# Side-chain swaps in a nanobody against a SET domain protein

The target was a SET domain-containing protein from Alphaproteobacteria: MVEVKQSPLHGRGLYAAVEIAVGTKIGTWPALILSTEDTAHVKATRLYHYIFYVDENAEGAMRAAVAFGPISMCNHSPDANATFNVDATTATVTLCASRDIAAGEEVLIDYGDFAAEAV

The starting binder was a 121-residue nanobody (VHH): QVQLQESGGGVVGPGGSLRLACAFSGRDISYYDMAWFRQTPGEERDFVAAIKWTDGSTSYGDFVEGRFTITRDNAKNTVNLQMNFLKPEDTADYYCAARVGGVRGRGPIYWGQGTQVTVSS

Backbone model:
Amino acid sequence: MVEVKQSPLHGRGLYAAVEIAVGTKIGTWPALILSTEDTAHVKATRLYHYIFYVDENAEGAMRAAVAFGPISMCNHSPDANATFNVDATTATVTLCASRDIAAGEEVLIDYGDFAAEAV
Amino acid sequence: QVQLQESGGGVVGPGGSLRLACAFSGRDISYYDMAWFRQTPGEERDFVAAIKWTDGSTSYGDFVEGRFTITRDNAKNTVNLQMNFLKPEDTADYYCAARVGGVRGRGPIYWGQGTQVTVSS
């Protein structure tokens, strides 16, 4: 349904291999749920560009998830065509189409920034 | 317990300056994107300024027109908004906002209680 494409000029992204109707579950992938301590350690690494928010404890320490699947190559748009959900109980990340996606179109999610282009 | 507390609002004449401060308690501000929004009665909140947790890069709403500056002090766990050349149109309640930064996903937005800025006509 989707494929990771690589370009020497543009890096990697997730692309629709076929038309995808709104509401389609594109995929569900296993994830490693990081402890709050491990999450804090990845801040200074390149890995933080690829992790997903899970939750915060009462002291404000965050847990994140590392997805083992092509969703980790999914790029950002404030006008995203897909949504994702992290389920810490099942240790999975699920990607769903939030509008119709044409074959060959890039699949994009909203990373949740405040900035004017992201809000 | 997580709290954002704004201060520094007040009444000022046109062309005047105010400095808003937002104290973030219960969380380490260095892990958060921080923002200021403003709201007039009956309107939705307007984006004023944001500062990213990673590199401290900033963005501003178009109406700011270079008059406001957002800064962050990680050691004091505060974010500030320096407001210069104030106009009557800047009259609003100003709200501090925080959301965990750097990761994919929509963590909750924490909102302050707001501080009133009034620019007298």

Numbering runs sequentially along each chain, not by an antibody scheme. All structures and outcomes were computed, and none was confirmed by experiment.

In the starting model, the binder's CDR3 lay along the target's strand at F52 and Y53 and reached S72 and Y111. The target's F114, in a loop near its C-terminus, rested against CDR1, CDR3 and the framework, while its helical K43 and Y48 met the binder's Y31 and W53.

## D33N + V100L

In CDR1, D33 lay against the target's F114, near the like-charged D113; in CDR3, V100 touched the target's M62. With D33N + V100L in place, the binder was predicted to underperform the start. No reliable pose emerged, leaving the cause unresolved.

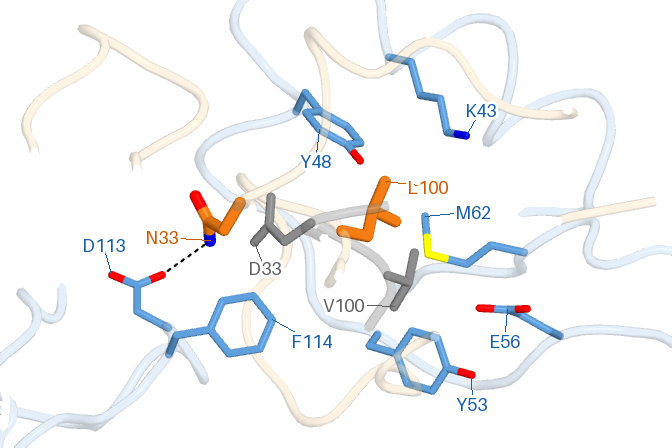
D33N and V100L near the target's M62, D113 and F114, with old side chains in gray, new ones in orange and target residues in blue. These views use one predicted model apiece and draw its polar contacts as dashes; the text goes by what most predictions agree on, which may be fewer bonds.

## G107F

G107 in CDR3 only grazed the target's Y53. The G107F variant showed much poorer predicted binding. It could not be placed confidently; the loop may need glycine's small size or flexibility here.

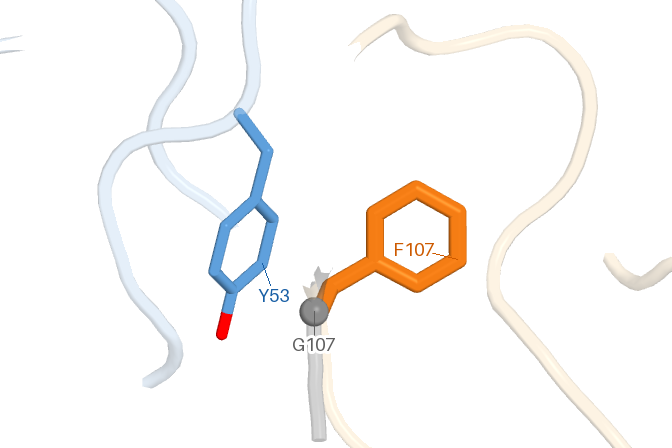
G107F beside the target's Y53.

## M34L + R104G

M34 in CDR1 made no consistent target contact. R104 in CDR3 lay among the target's Y50, F52, S72 and Y111, hydrogen-bonded to Y111 and the backbone of H49 and S72, and paired its own backbone with I51 and Y53. Carrying M34L + R104G, the binder was expected to be far weaker than the start. Its pose was uncertain. Losing the arginine side chain was the likelier cause, though neither swap was tested alone.

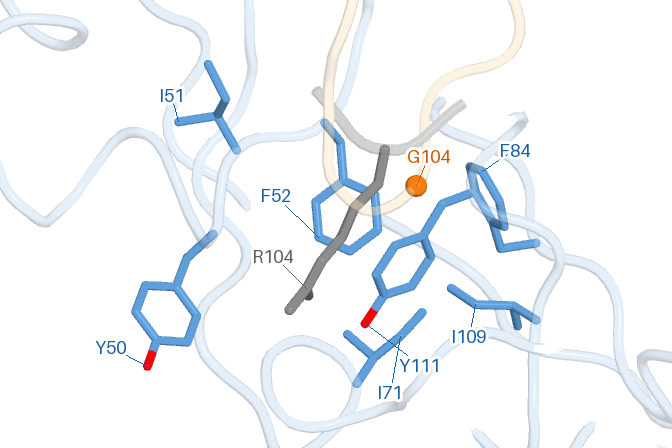
R104G amid the target's Y50, F52 and Y111.

## D33E + R106S

D33 sat near the target's D113 and F114, and R106 in CDR3 formed a salt bridge with the target's D110. With D33E + R106S in place, the binder was predicted to outperform the start, and both swaps were kept. E33 remained near the like charge but gained a hydrogen bond to the target's F114 backbone, while S106 gave up the bridge. The binder's G101 also bonded to the target's Y48. These new bonds may have outweighed the loss.

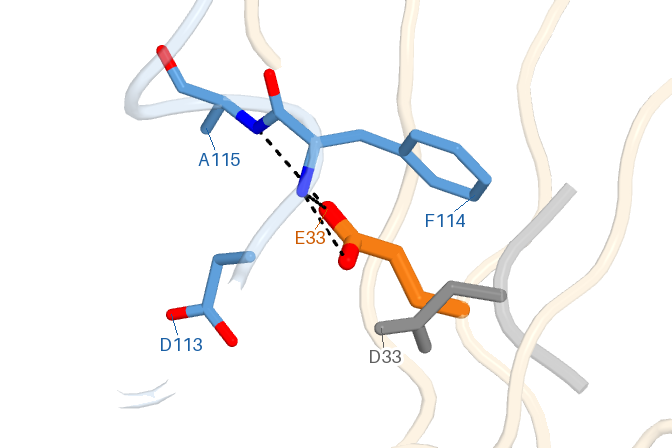
D33E beside the target's D113 and F114.

## E33R

E33 touched the target's F114 but still placed an acid near D113. The E33R variant showed better predicted binding and became the best design so far. R33 packed against both residues and formed a salt bridge with D113. Turning repulsion into attraction probably explained the gain, despite contacts lost elsewhere.

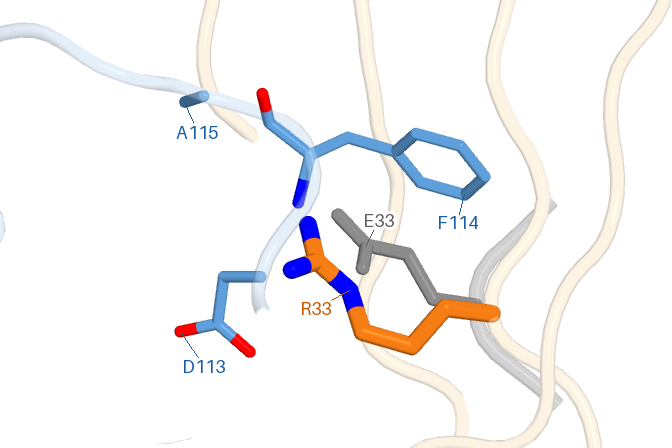
E33R beside the target's D113 and F114.

## G26R + G105R

G26 in CDR1 had no stable partner, whereas G105 in CDR3 paired its backbone with the target's Y111. Carrying G26R + G105R, the binder was expected to be far weaker than the best design so far. R26 merely brushed the target's E59; R105 touched the target's F84 but lost the backbone pairing. A bulky residue at 105 may have displaced the loop.

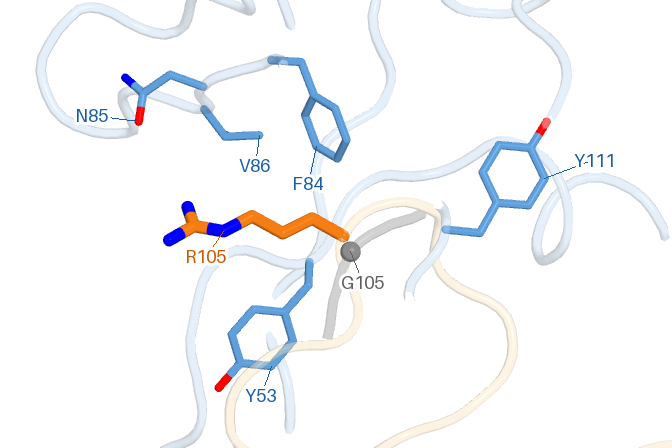
G105R near the target's F84 and Y111.

## Y31V + S59G

Y31 in CDR1 touched the target's K43 and M62, and S59 in CDR2 made no lasting contact. With Y31V + S59G in place, the binder was predicted to roughly match the best design so far, and neither swap was kept. V31 still reached the target's K43 and G59 remained unengaged, suggesting that neither original side chain was essential.

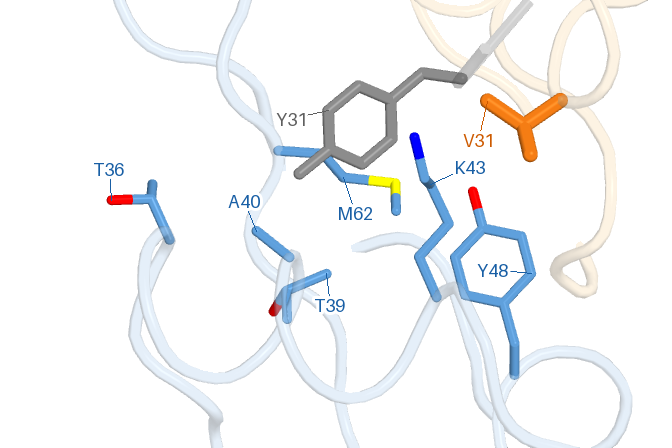
Y31V near the target's K43, Y48 and M62.

## V103L + S106K

In CDR3, V103 rested on the target's Y48, I51, Y53 and M62, and S106 bonded to the target's G112 backbone. The V103L + S106K variant showed better predicted binding, and both swaps were carried forward. L103 met the same hydrophobic patch, perhaps filling it more fully, while K106 restored the salt bridge to the target's D110. Either could have contributed.

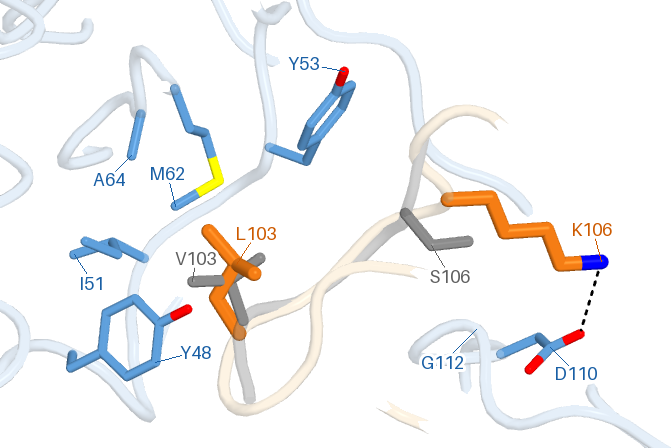
V103L and S106K near the target's I51, Y53, M62 and D110.

## V100I + R104F

V100 touched the target's Y53 and M62, and R104 now bonded to the target's H49, Y50, S72 and C74 backbone as well as Y111. Carrying V100I + R104F, the binder was expected to be weaker than the best design so far. I100 traded the target's Y53 for E56. F104 packed extensively and kept the backbone pairing, but lost arginine's other hydrogen bonds, which suggested that packing alone did not satisfy this pocket.

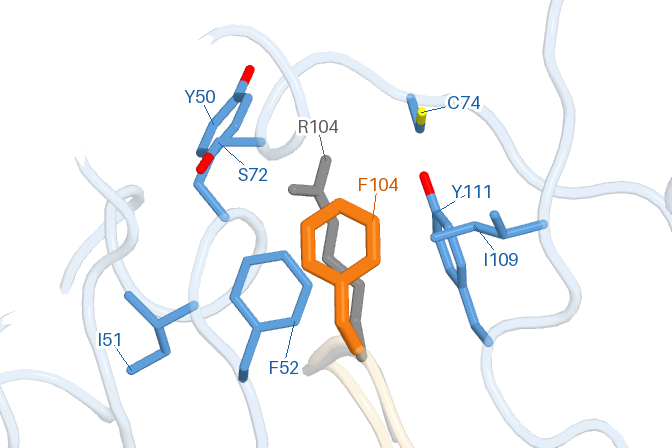
R104F among the target's Y50, F52, S72 and Y111.

## R99K + G102Q

In CDR3, R99 touched the target's F114 and bonded to its G112 backbone, while the backbone of G102 bonded to the target's H49. With R99K + G102Q in place, the binder was predicted to fall far below the best design so far. Without a dependable pose, the cause remained open, though a side chain at 102 may have disturbed the loop.

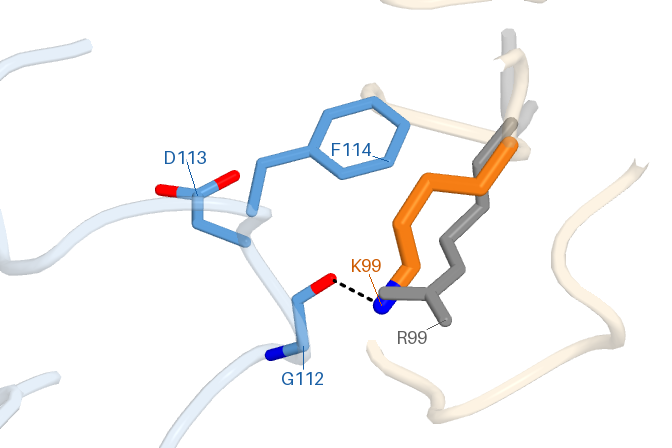
R99K beside the target's G112, D113 and F114.

## S59P + G102D

S59 lightly brushed the target's F114, and G102 held its backbone bond to the target's H49. The S59P + G102D variant showed much poorer predicted binding. P59 made no regular contact. D102 lost the bond to H49 but gained a salt bridge to the target's K43 and a hydrogen bond to Y48. Those gains did not explain the result; losing glycine or introducing a rigid proline may have strained the binder.

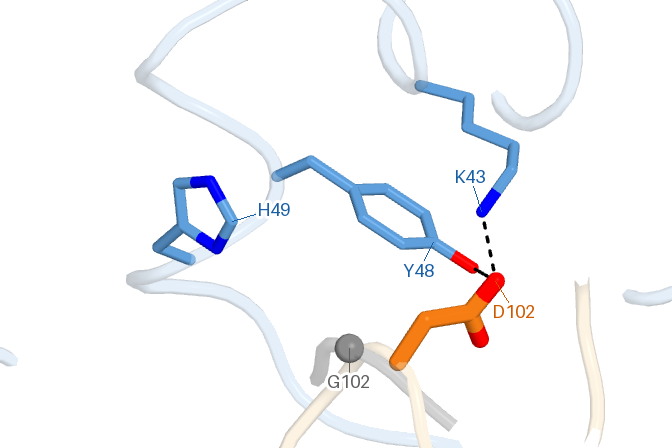
G102D near the target's K43, Y48 and H49.

## Y31F + P108K

Y31 lay against the target's K43, and P108 in CDR3 against the target's E56. Carrying Y31F + P108K, the binder was expected to be stronger than the best design so far, which it replaced. F31 reached the target's Y48 as well as K43, and the backbone of K108 bonded to E56. Both changes plausibly helped, since the ring found an aromatic partner and lysine has the backbone NH that proline lacks.

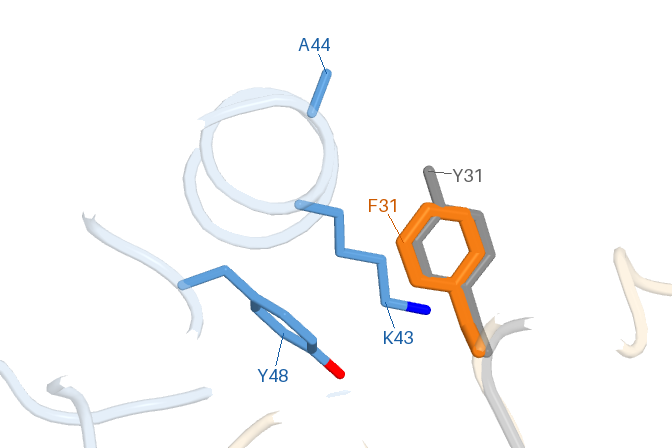
Y31F beside the target's K43 and Y48.

## Y110S

The binder's Y110 in CDR3 touched and hydrogen-bonded to the target's E56. With Y110S in place, the binder was predicted to perform about as well as the best design so far, which was retained. S110 no longer engaged the target, so the tyrosine's contacts apparently contributed little.

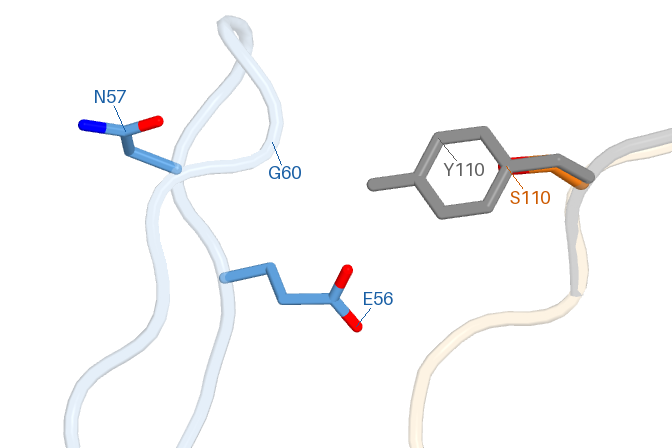
Y110S near the target's E56.

## Y32S + R104Y

Y32 in CDR1 just reached the target's G60, while R104 filled the target's pocket between Y50, F52, S72 and Y111. The Y32S + R104Y variant showed much poorer predicted binding. No trustworthy pose was found. A rigid ring probably could not reproduce arginine's hydrogen bonds, although Y32S may also have unsettled CDR1.

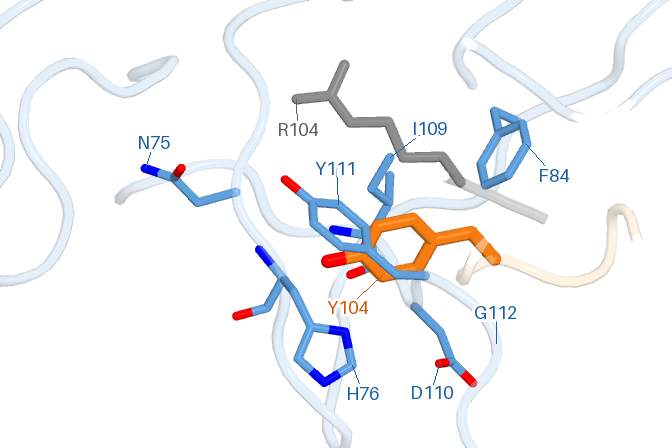
R104Y, with the variant laid onto the earlier design's pose, near the target's F84, D110 and Y111.

## R33N + R104K

R33 formed a salt bridge with the target's D113 and bonded to its Y111 and G112 backbone; R104 bonded to its Y50, S72 and C74 backbone. Carrying R33N + R104K, the binder was expected to be weaker than the best design so far. N33 retained only the packing against the target's F114. K104 preserved most of arginine's contacts, though not the bond to Y50. The larger loss at 33 made it the likelier cause.

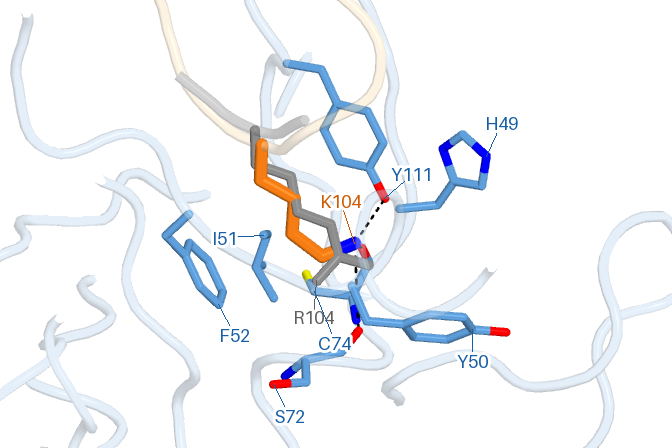
R104K among the target's Y50, S72, C74 and Y111.

## L103R

L103 covered the target's Y48, I51, Y53 and M62. With L103R in place, the binder was predicted to underperform the best design so far by a wide margin. R103 left Y53 and M62 for the target's H49 and Y111, probably because a long, charged side chain suited the hydrophobic patch poorly.

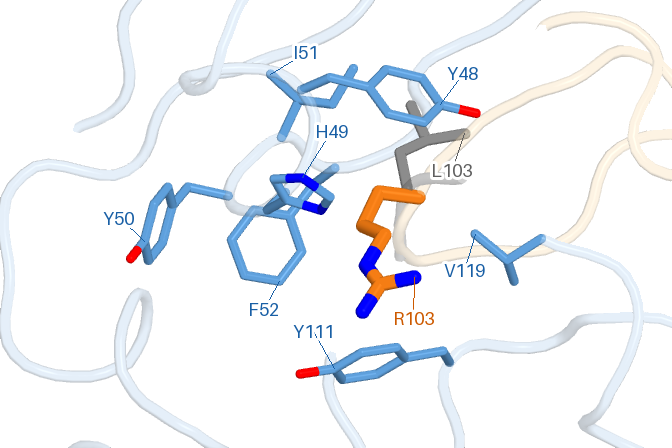
L103R near the target's Y48, H49, I51 and Y111.

## L103A

The same leucine, on the target's Y48, I51, Y53 and M62, was shortened to alanine. The L103A variant showed poorer predicted binding. A103 stayed on the patch but no longer reached Y48, and the binder's G101 and G102 lost their backbone bonds to the target. Alanine was probably too small to seat the loop.

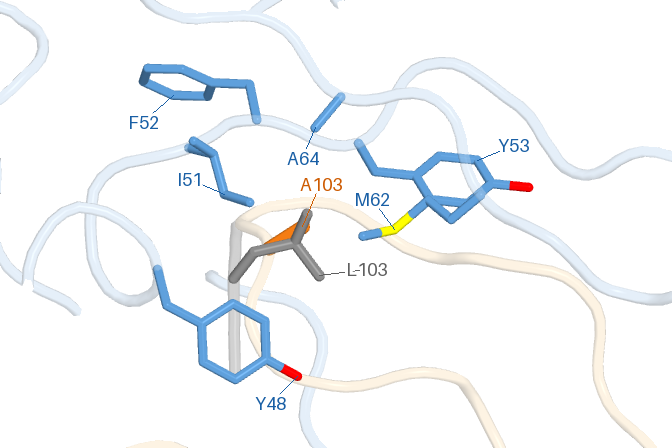
L103A near the target's Y48, I51, Y53 and M62.

## R33D + K106S

R33 was paired with the target's D113, while K106 touched the target's G112 and by now bridged to its E117. Carrying R33D + K106S, the binder was expected to be far weaker than the best design so far. Both salt bridges disappeared: D33 again faced a like charge, and S106 made only glancing contacts. The charge reversal probably contributed, given the earlier result for E33R alone.

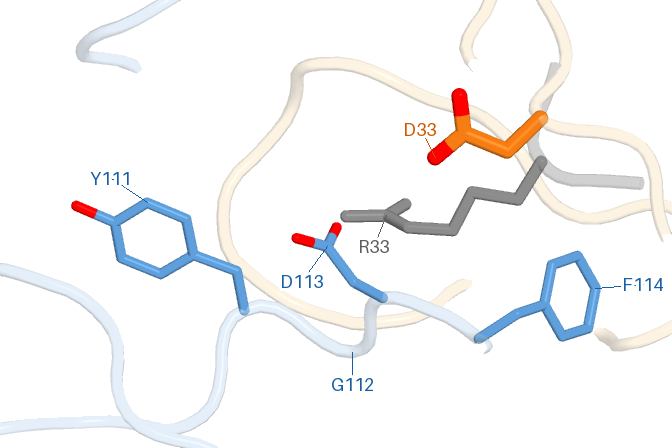
R33D beside the target's D113 and F114.

## The final design

The best design overall combined Y31F + D33R + V103L + R106K + P108K. It was predicted to bind far better than the start, with a confidently modelled interface.

Its sequence was: QVQLQESGGGVVGPGGSLRLACAFSGRDISFYRMAWFRQTPGEERDFVAAIKWTDGSTSYGDFVEGRFTITRDNAKNTVNLQMNFLKPEDTADYYCAARVGGLRGKGKIYWGQGTQVTVSS

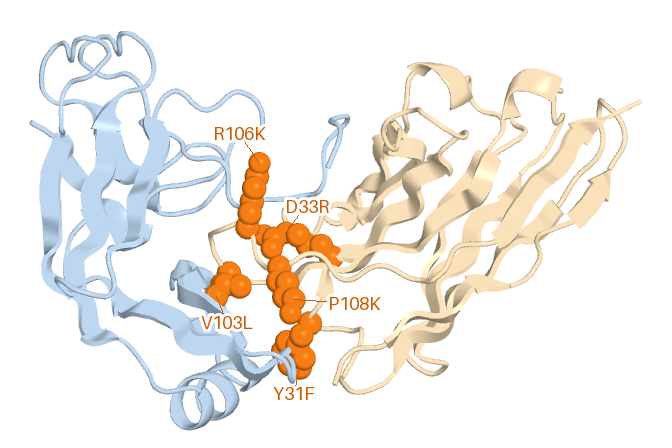
The final complex, with the target in pale blue, the binder in pale orange and side chains that differ from the start as orange spheres.

## What the predictions favored

The clearest preferences, each supported by single swaps, were for arginine at binder position 33, opposite the target's D113, and a medium-sized aliphatic residue such as leucine at 103, on the target's Y48, I51, Y53 and M62. Acids at 33 and either arginine or alanine at 103 were disfavored by comparison.

The predictions also favored keeping R104, whose hydrogen-bond donors suited a pocket lined with target backbone, although every replacement came with another swap. Glycine appeared preferable at 102, 105 and 107, with only 107 tested alone. F31, K106 and K108 arrived in improving pairs, so their individual value was less certain, and Y110 seemed dispensable. The binder's A35, F37, F47, A97, R99 and I109 enclosed the target's F114, but that cradle was largely untested.

Overall, the models favored a positive charge facing the target's acidic C-terminal loop, snug nonpolar packing beside its strand, and a CDR3 that kept its glycines and backbone hydrogen bonds.